Fitting a nanobody to a jacalin-type lectin domain

A tyrosine in a loop marks one edge of this site on the jacalin-type lectin domain-containing protein of Centaurea solstitialis. Beside it run strands rich in hydrophobic residues, bordered by another tyrosine-bearing loop.

Target sequence: MQQHIKVRVPFTAYGIKWDEVGNSEIVQILISYGKSTINSIQFVYAEKYGVRLSKVFGEPSGFNFKPVSFDYPSERLTSVSGKYSSEGCGYPRLTTLTLCTNKRNYGPFGTFEGRTSHDFNYEFGARGFGGFHGSVWNKSICCIGVYFKPVDKLNPVKDEVD

Starting nanobody: QVQLVESGGGLVQPGGSLRLSCAASRSISSFIYMGWYRQAPGKERESVASHFSSGYTFYADSVKGRFTISRDNAKNTVYLQMNSLKPEDTAVYYCTTLGRSEPRLSWGQGTQVTVSS

Backbone model:
């Protein structure tokens, strides 16, 4: 039996949680962002027979909208990094986001010019990404985290999934 | 926004063939994904064939070996060749695309395929 490993944020997350565990086959990530905020994120997944769009998490802003398009299936997400800050809002929130693949880096989306931030970096290699999770508070992305894919050796009767 | 216009549907006998066309209002070389979905009455819309810009293709198990997705960049058109048609293939067929700069899937209006004797 395979279980994805949830990588939790280091803070108590504010807001309403969302969870996209197991959605590892990303074709496109749609991001809207402001100066020090990630306003919304939406995922486009490859499925066996087509594509599926996730819900839109957060509230889109029209001025800073970036579609991040991967050369699926050879381009795979390998790391996710960014910054949290409590400046100006009283709770830790996502201020910048960078997405890296085996081919190139995308971002940073959002900027942080304040004095205090907490950096994060999740590295999982080209086959280790197991999906996103996070939360929305005050119409923007508050927290974002990832799942790592399970190790194949832990499932002796595993069916092939790729 | 991108406009997609499907054509080539119609009435065909079981075992027959049809070729659906999807004309795009912009160059299809700018799309990262193009696909064909279908919806039978009272059922959910389902994907039947997918073509990624990398050249990678997928087919639903129910149509694999019978349907082929292809494209013609010069005519700005995506095709679905449907062979060995069965009554279960009766549905409205929709073309869809996802562009590198577009925030959502674009859909055509659909074309009816009816397989009956």
């Amino acid at each position: 039996m395979q279980q994805h490993i949830k990588v939790r944020v280091p803070f108590t997350a504010y807001g309403i949680k969302w969870d996209e565990v197991g959605n590892s086959e990303i074709v496109q990530i749609l991001i809207s962002y402001g100066k020090s905020t990630i306003n919304s994120i939406q995922f486009v997944y490859a499925e066996k027979y087509g594509v599926r769009l996730s819900k839109v998490f957060g509230e889109p802003s029209g001025f800073n909208f970036k579609p991040v398009s991967f050369d699926y299936p050879s381009e795979r997400l390998t790391s996710v990094s960014g910054k949290y800050s409590s400046e100006g809002c009283g709770y830790p929130r996502l201020t910048t986001l960078t997405l890296c693949t085996n081919k190139r880096n995308y971002g940073p989306f959002g900027t942080f010019e304040g004095r205090t931030s907490h950096d994060f970096n999740y590295e999982f290699g080209a086959r280790g990404f197991g999906g996103f999770h996070g939360s929305v508070w005050n119409k923007s992305i508050c927290c974002i985290g990832v799942y790592f894919k399970p190790v194949d050796k832990l499932n002796p009767v595993k069916d092939e999934v790729d | 926004q991108v406009q997609l216009v499907e054509s080539g549907g119609g009435l065909v006998q079981p075992g027959g063939s049809l070729r659906l066309s999807c004309a795009a209002s912009r160059s299809i070389s700018s799309f990262i994904y193009m696909g064909w979905y279908r919806q039978a009455p009272g059922k959910e819309r389902e994907s039947v064939a997918s073509h990624f810009s990398s050249g990678y293709t997928f087919y639903a198990d129910s149509v694999k070996g019978r349907f082929t997705i292809s494209r013609d960049n010069a005519k700005n058109t995506v095709y679905l060749q449907m062979n060995s048609l069965k009554p279960e293939d009766t549905a409205v067929y929709y073309c869809t695309t996802l562009g590198r700069s577009e925030p959502r899937l674009s859909w055509g209006q659909g074309t009816q395929v009816t397989v009956s004797s």

Every structure and outcome here is a prediction, with no affinity measurement behind it. Numbering runs sequentially along each chain and follows no antibody scheme.

At the start, that loop tyrosine, target Tyr49, meets binder Ser47, Ser50, Phe58, Ala60 and Asp61. The binder's CDR2 also reaches target Tyr72, while CDR1 and CDR3 rest on the strands. Each variant is made from and compared with the baseline, the best design so far.

What is the expected effect of P103G on binding?

Result: It is expected to enhance binding. In CDR3, binder Pro103 rests against target Phe65, whereas glycine only grazes target Leu30, Gln42 and Leu53. Binder Arg100 also gains contact with target Ser69, so a more flexible loop may settle better. P103G enters the baseline.

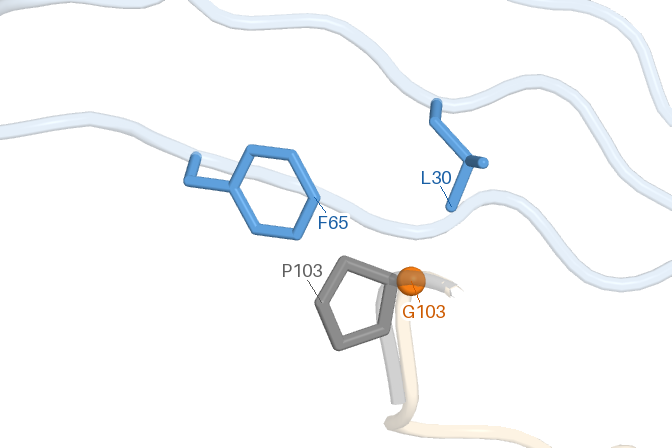
P103G is shown with the old side chain in gray, the new residue in orange, and target Leu30 and Phe65 in blue. These views use one predicted model apiece and draw its polar contacts as dashes; the text counts only contacts that most of the models share.

How does G99P affect the bound state?

Result: The modelled bound state is essentially unaltered. Binder Gly99 in CDR3 makes a backbone hydrogen bond to target Gln28, which proline merely brushes. The contact between binder Arg100 and target Ser69 also goes. Either these interactions matter little or proline's rigidity offsets their loss. Gly99 stays.

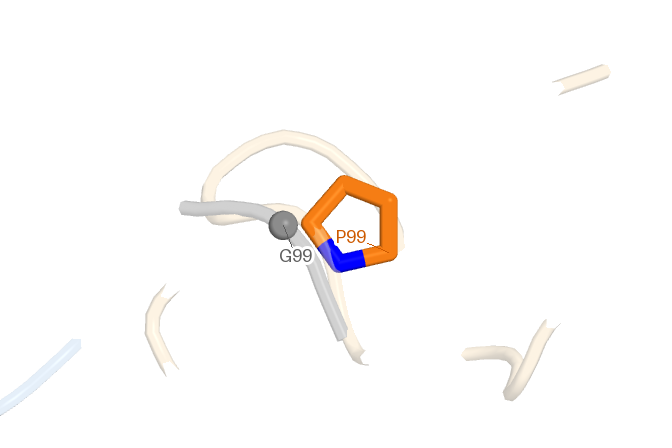
G99P is shown with no target residue close enough to draw.

Is binding preserved, improved or reduced following F52V?

Result: Predicted binding is greatly reduced. Binder Phe52 in CDR2 lies against target Val27, Ala46, Val51 and Tyr72. With valine, the nanobody cannot be placed reliably. Although hydrophobic, valine is probably too short to fill this patch between strands and loop. Phe52 stays.

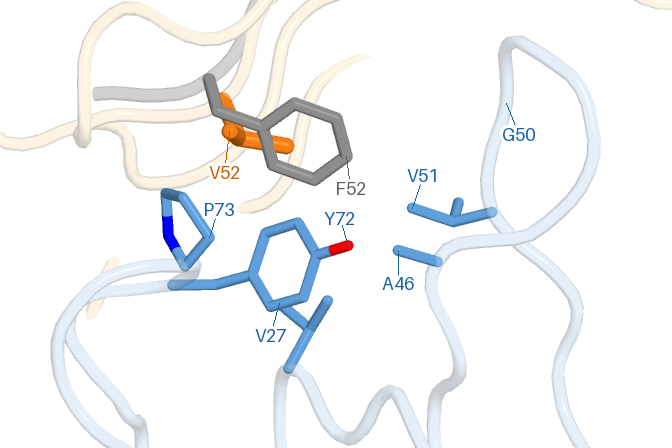
F52V is laid onto the earlier pose, near target Val27, Ala46, Val51 and Tyr72.

What should G99Y do to binding?

Result: It is expected to diminish binding. The baseline has a hydrogen bond from the backbone of binder Gly99 to target Gln28, but the variant has no dependable binding geometry. A bulky ring may be hard to accommodate in this part of CDR3. The baseline stands.

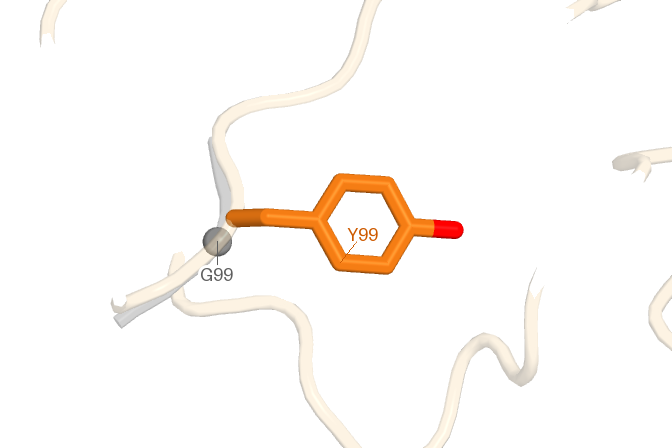
G99Y appears without target residues, as none lies near enough.

What is the impact of S101R on the bound state?

Result: Its predicted stability is about the same. Binder Ser101 in CDR3 skims target Pro67, and the longer arginine adds only glancing contact with target Gln28 and Phe65. The position appears peripheral, and Ser101 is retained.

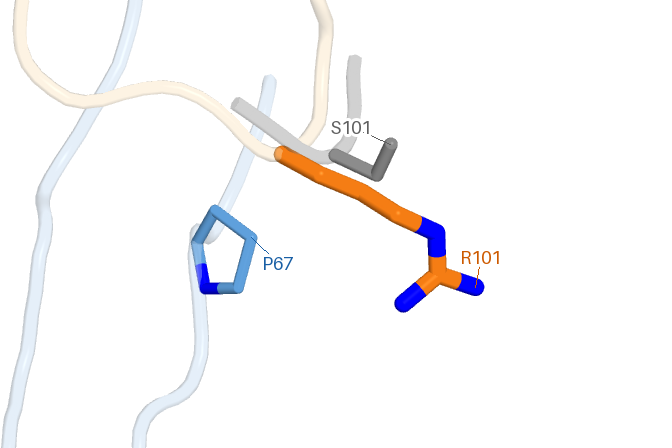
S101R is shown beside target Pro67.

How does binding fare with I32L and L98F together?

Result: Predicted binding is sharply reduced. Binder Ile32 in CDR1 sits against target Val27, Gln28 and Ser69, and binder Leu98 in CDR3 against target Val44. The variant yields no trustworthy complex. Both replacements are hydrophobic, which suggests a problem of shape, but neither can be blamed individually. Both are discarded.

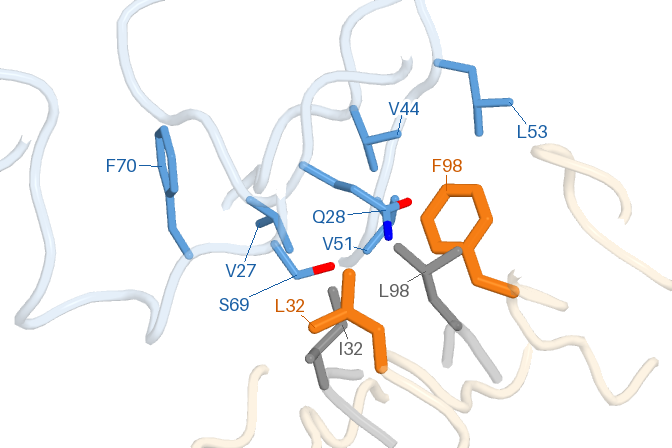
I32L and L98F are shown among target residues including Val27, Gln28, Val44 and Ser69.

What effect is expected from pairing Y56G with L98V?

Result: The pair is expected to diminish binding. In the baseline, binder Tyr56 in CDR2 leans on target Pro73, and binder Leu98 on target Val44. With both shortened, the nanobody's placement is uncertain. Lost nonpolar contact is a plausible cause, though each mutation's share is unknown. Neither is kept.

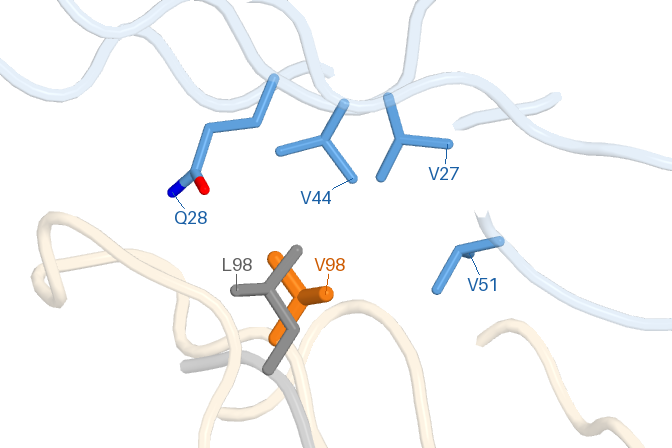
L98V is shown with target Val27, Gln28, Val44 and Val51.

How does the bound state respond to S54A?

Result: The modelled bound state is destabilised. Binder Ser54 in CDR2 hydrogen-bonds to the backbone of target Tyr72. Alanine has no hydroxyl and makes only faint contact with target Tyr72, Pro73 and Ser74, so the missing bond is the likely cost. Alanine is not adopted.

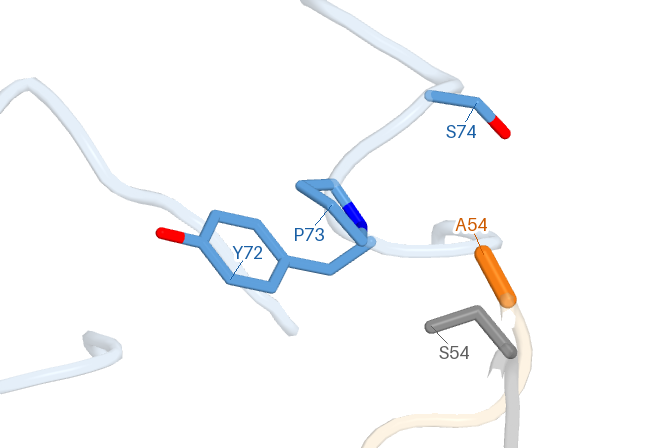
S54A is shown with target Tyr72, Pro73 and Ser74.

Does S54T preserve, improve or reduce binding?

Result: Predicted binding is improved. Like serine, binder Thr54 hydrogen-bonds to the backbone of target Tyr72, and it also nestles against target Asp71 and Tyr72. Its extra methyl group seems to add packing while the hydroxyl keeps its role. S54T joins P103G in the baseline.

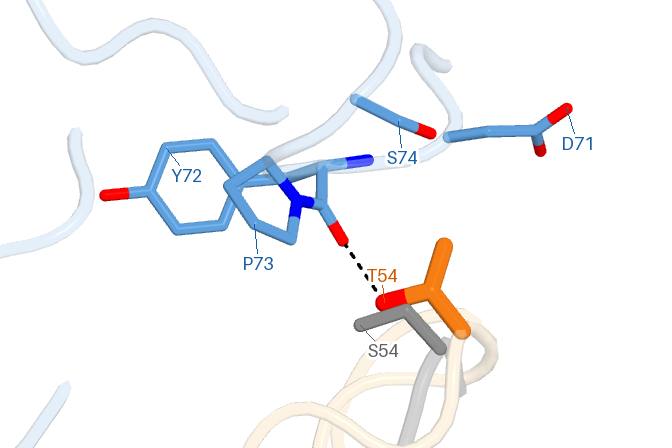
S54T is shown with target Asp71, Tyr72, Pro73 and Ser74.

What is G103W expected to do to binding?

Result: It is expected to diminish binding greatly. Binder Gly103 lightly touches target Gln28, Leu30, Gln42 and Leu53, while tryptophan presses against target Leu30, Pro60 and Phe65. Those added contacts do not explain the loss. Since proline also fares worse than glycine, CDR3 may need room or flexibility here. Gly103 stays.

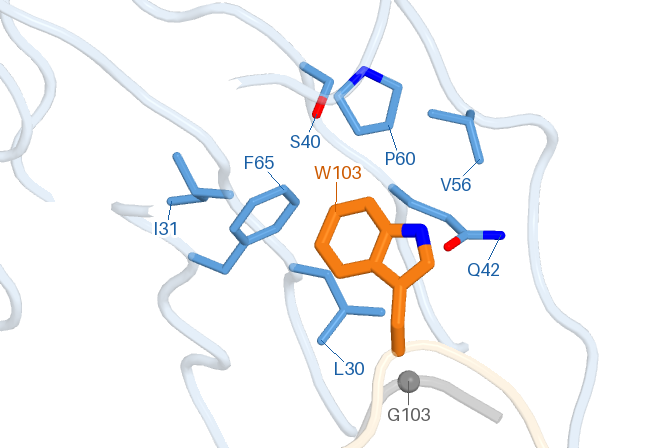
G103W is shown among target residues including Leu30, Gln42, Pro60 and Phe65.

How would you characterise the impact of Y56F on the bound state?

Result: The computed bound state is practically unaltered. Either ring at binder position 56 lies against target Tyr72 and Pro73, so the tyrosine hydroxyl appears dispensable. The baseline keeps Tyr56.

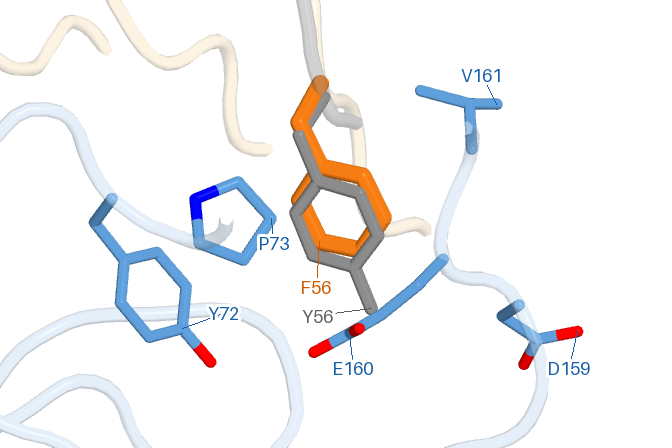
Y56F is shown with target Tyr72, Pro73, Asp159, Glu160 and Val161.

Is binding preserved, improved or reduced after L105F?

Result: Predicted binding is reduced. Binder Leu105 in CDR3 contacts target Val51, and phenylalanine reaches target Leu53 as well. The contacts give no clear reason for the decline, though a rigid ring may fit these aliphatic residues less comfortably. Leu105 stays.

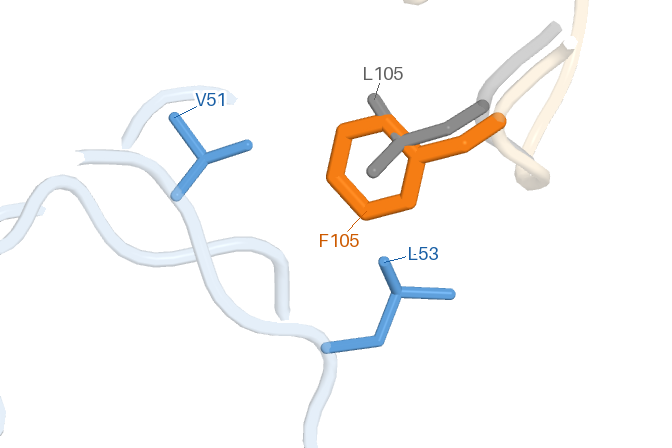
L105F is shown beside target Val51 and Leu53.

What is the expected effect of combining Y59I and E102D?

Result: The pair is expected to enhance binding. Binder position 59 in CDR2 only brushes target Tyr49, before and after. In CDR3, binder Glu102 skims target Gln28, Leu30 and Pro67, while the shorter, equally charged aspartate skims target Phe65 and Pro67. Such faint contacts do not explain the gain, and neither mutation can be credited alone. Both enter the baseline.

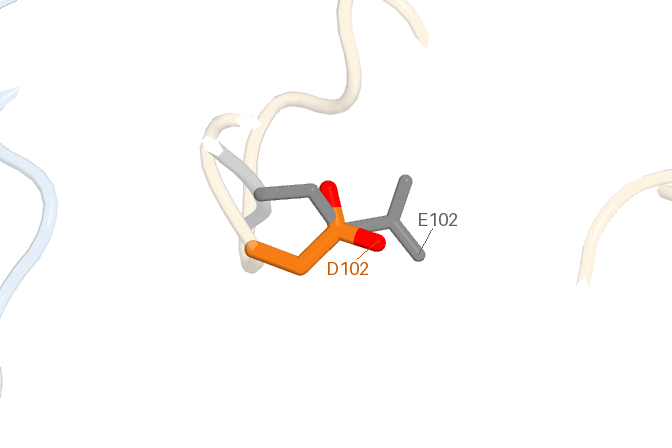
E102D is shown with no target residue within drawing distance.

How does G99Y affect the bound state of this updated baseline?

Result: The modelled bound state is destabilised. This time binder Tyr99 is seen to keep glycine's backbone hydrogen bond to target Gln28, and binder Arg100 gains contact with target Ser69. The contacts leave the loss unexplained, but tyrosine's cost in both backgrounds suggests that its bulk strains the loop. Gly99 remains.

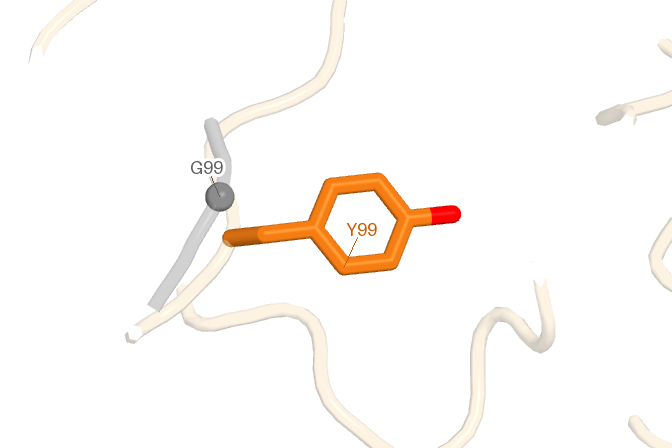
G99Y is shown alone, with no target residue near enough to include.

What happens to binding following Y33G?

Result: Predicted binding is greatly reduced. Binder Tyr33 in CDR1 covers target Gly50 and Val51, and without its side chain no convincing complex emerges. The target's glycine probably lets a flat ring lie close to the strand, a contact that a binder glycine cannot replace. Tyr33 stays.

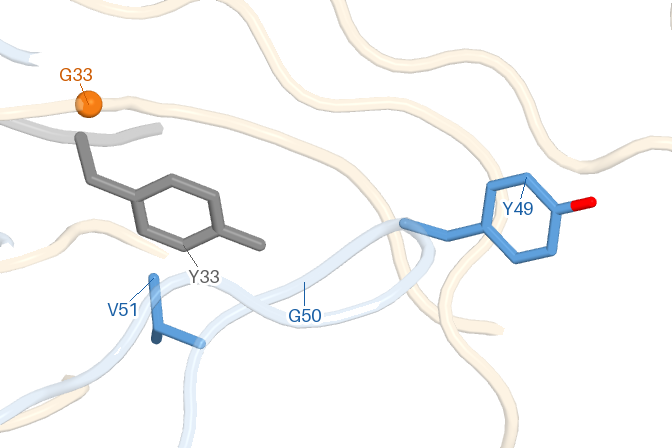
Y33G is superimposed on the earlier pose, beside target Tyr49, Gly50 and Val51.

What should Y33E and S50L together do to binding?

Result: They are expected to diminish binding greatly. Binder Tyr33 rests on target Gly50 and Val51, and binder Ser50 in CDR2 hydrogen-bonds to the backbone of target Tyr49. The variant has no reliable orientation on the target. Glutamate would bring charge to a nonpolar contact, and leucine would replace a small hydroxyl-bearing side chain with bulk, so either or both may be responsible. Neither is kept.

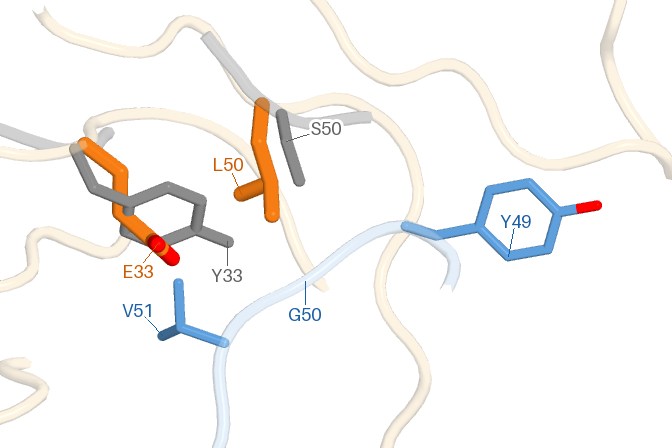
Y33E and S50L are laid onto the earlier pose, near target Tyr49, Gly50 and Val51.

The best design overall carries S54T, Y59I, E102D and P103G. Its predicted binding is far better than that of the starting nanobody, and its interface is modelled with moderate confidence.

Final nanobody: QVQLVESGGGLVQPGGSLRLSCAASRSISSFIYMGWYRQAPGKERESVASHFSTGYTFIADSVKGRFTISRDNAKNTVYLQMNSLKPEDTAVYYCTTLGRSDGRLSWGQGTQVTVSS

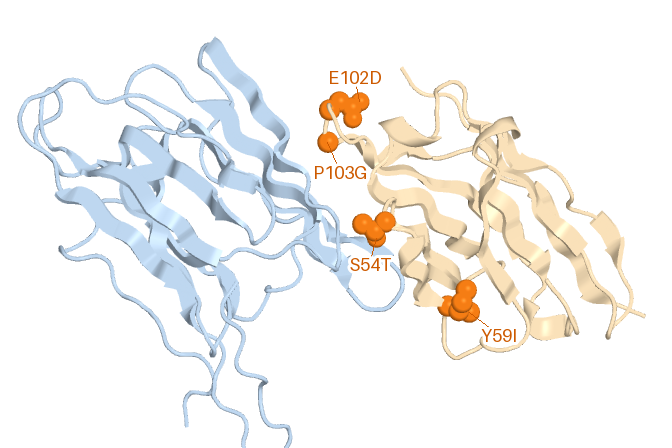
The final complex shows the target in pale blue and the binder in pale orange, with side chains that differ from the start as orange spheres.

Against this target, the predictions favor aromatic side chains at binder positions 33 and 52: Tyr33 over target Gly50 and Val51, and Phe52 among target Val27, Val51 and Tyr72. Along the target's Tyr72 loop, they favor a hydroxyl at binder position 54, preferably threonine, and accept tyrosine or phenylalanine at 56. They support keeping binder Ile32, Leu98 and Leu105 on the strands, although the first two are only changed in paired mutations. Binder Ser47, Ser50, Phe58, Ala60 and Asp61 still surround target Tyr49, an arrangement left largely untested.

In the binder's CDR3, the predictions favor glycine at 103 and tolerate proline at 99 or arginine at 101. Binder Ile59 and Asp102 are favored as a pair. The changes they disfavor are stripping the rings from binder positions 33 or 52, removing the hydroxyl at 54, and putting large aromatics at 99, 103 or 105, even where these add contacts.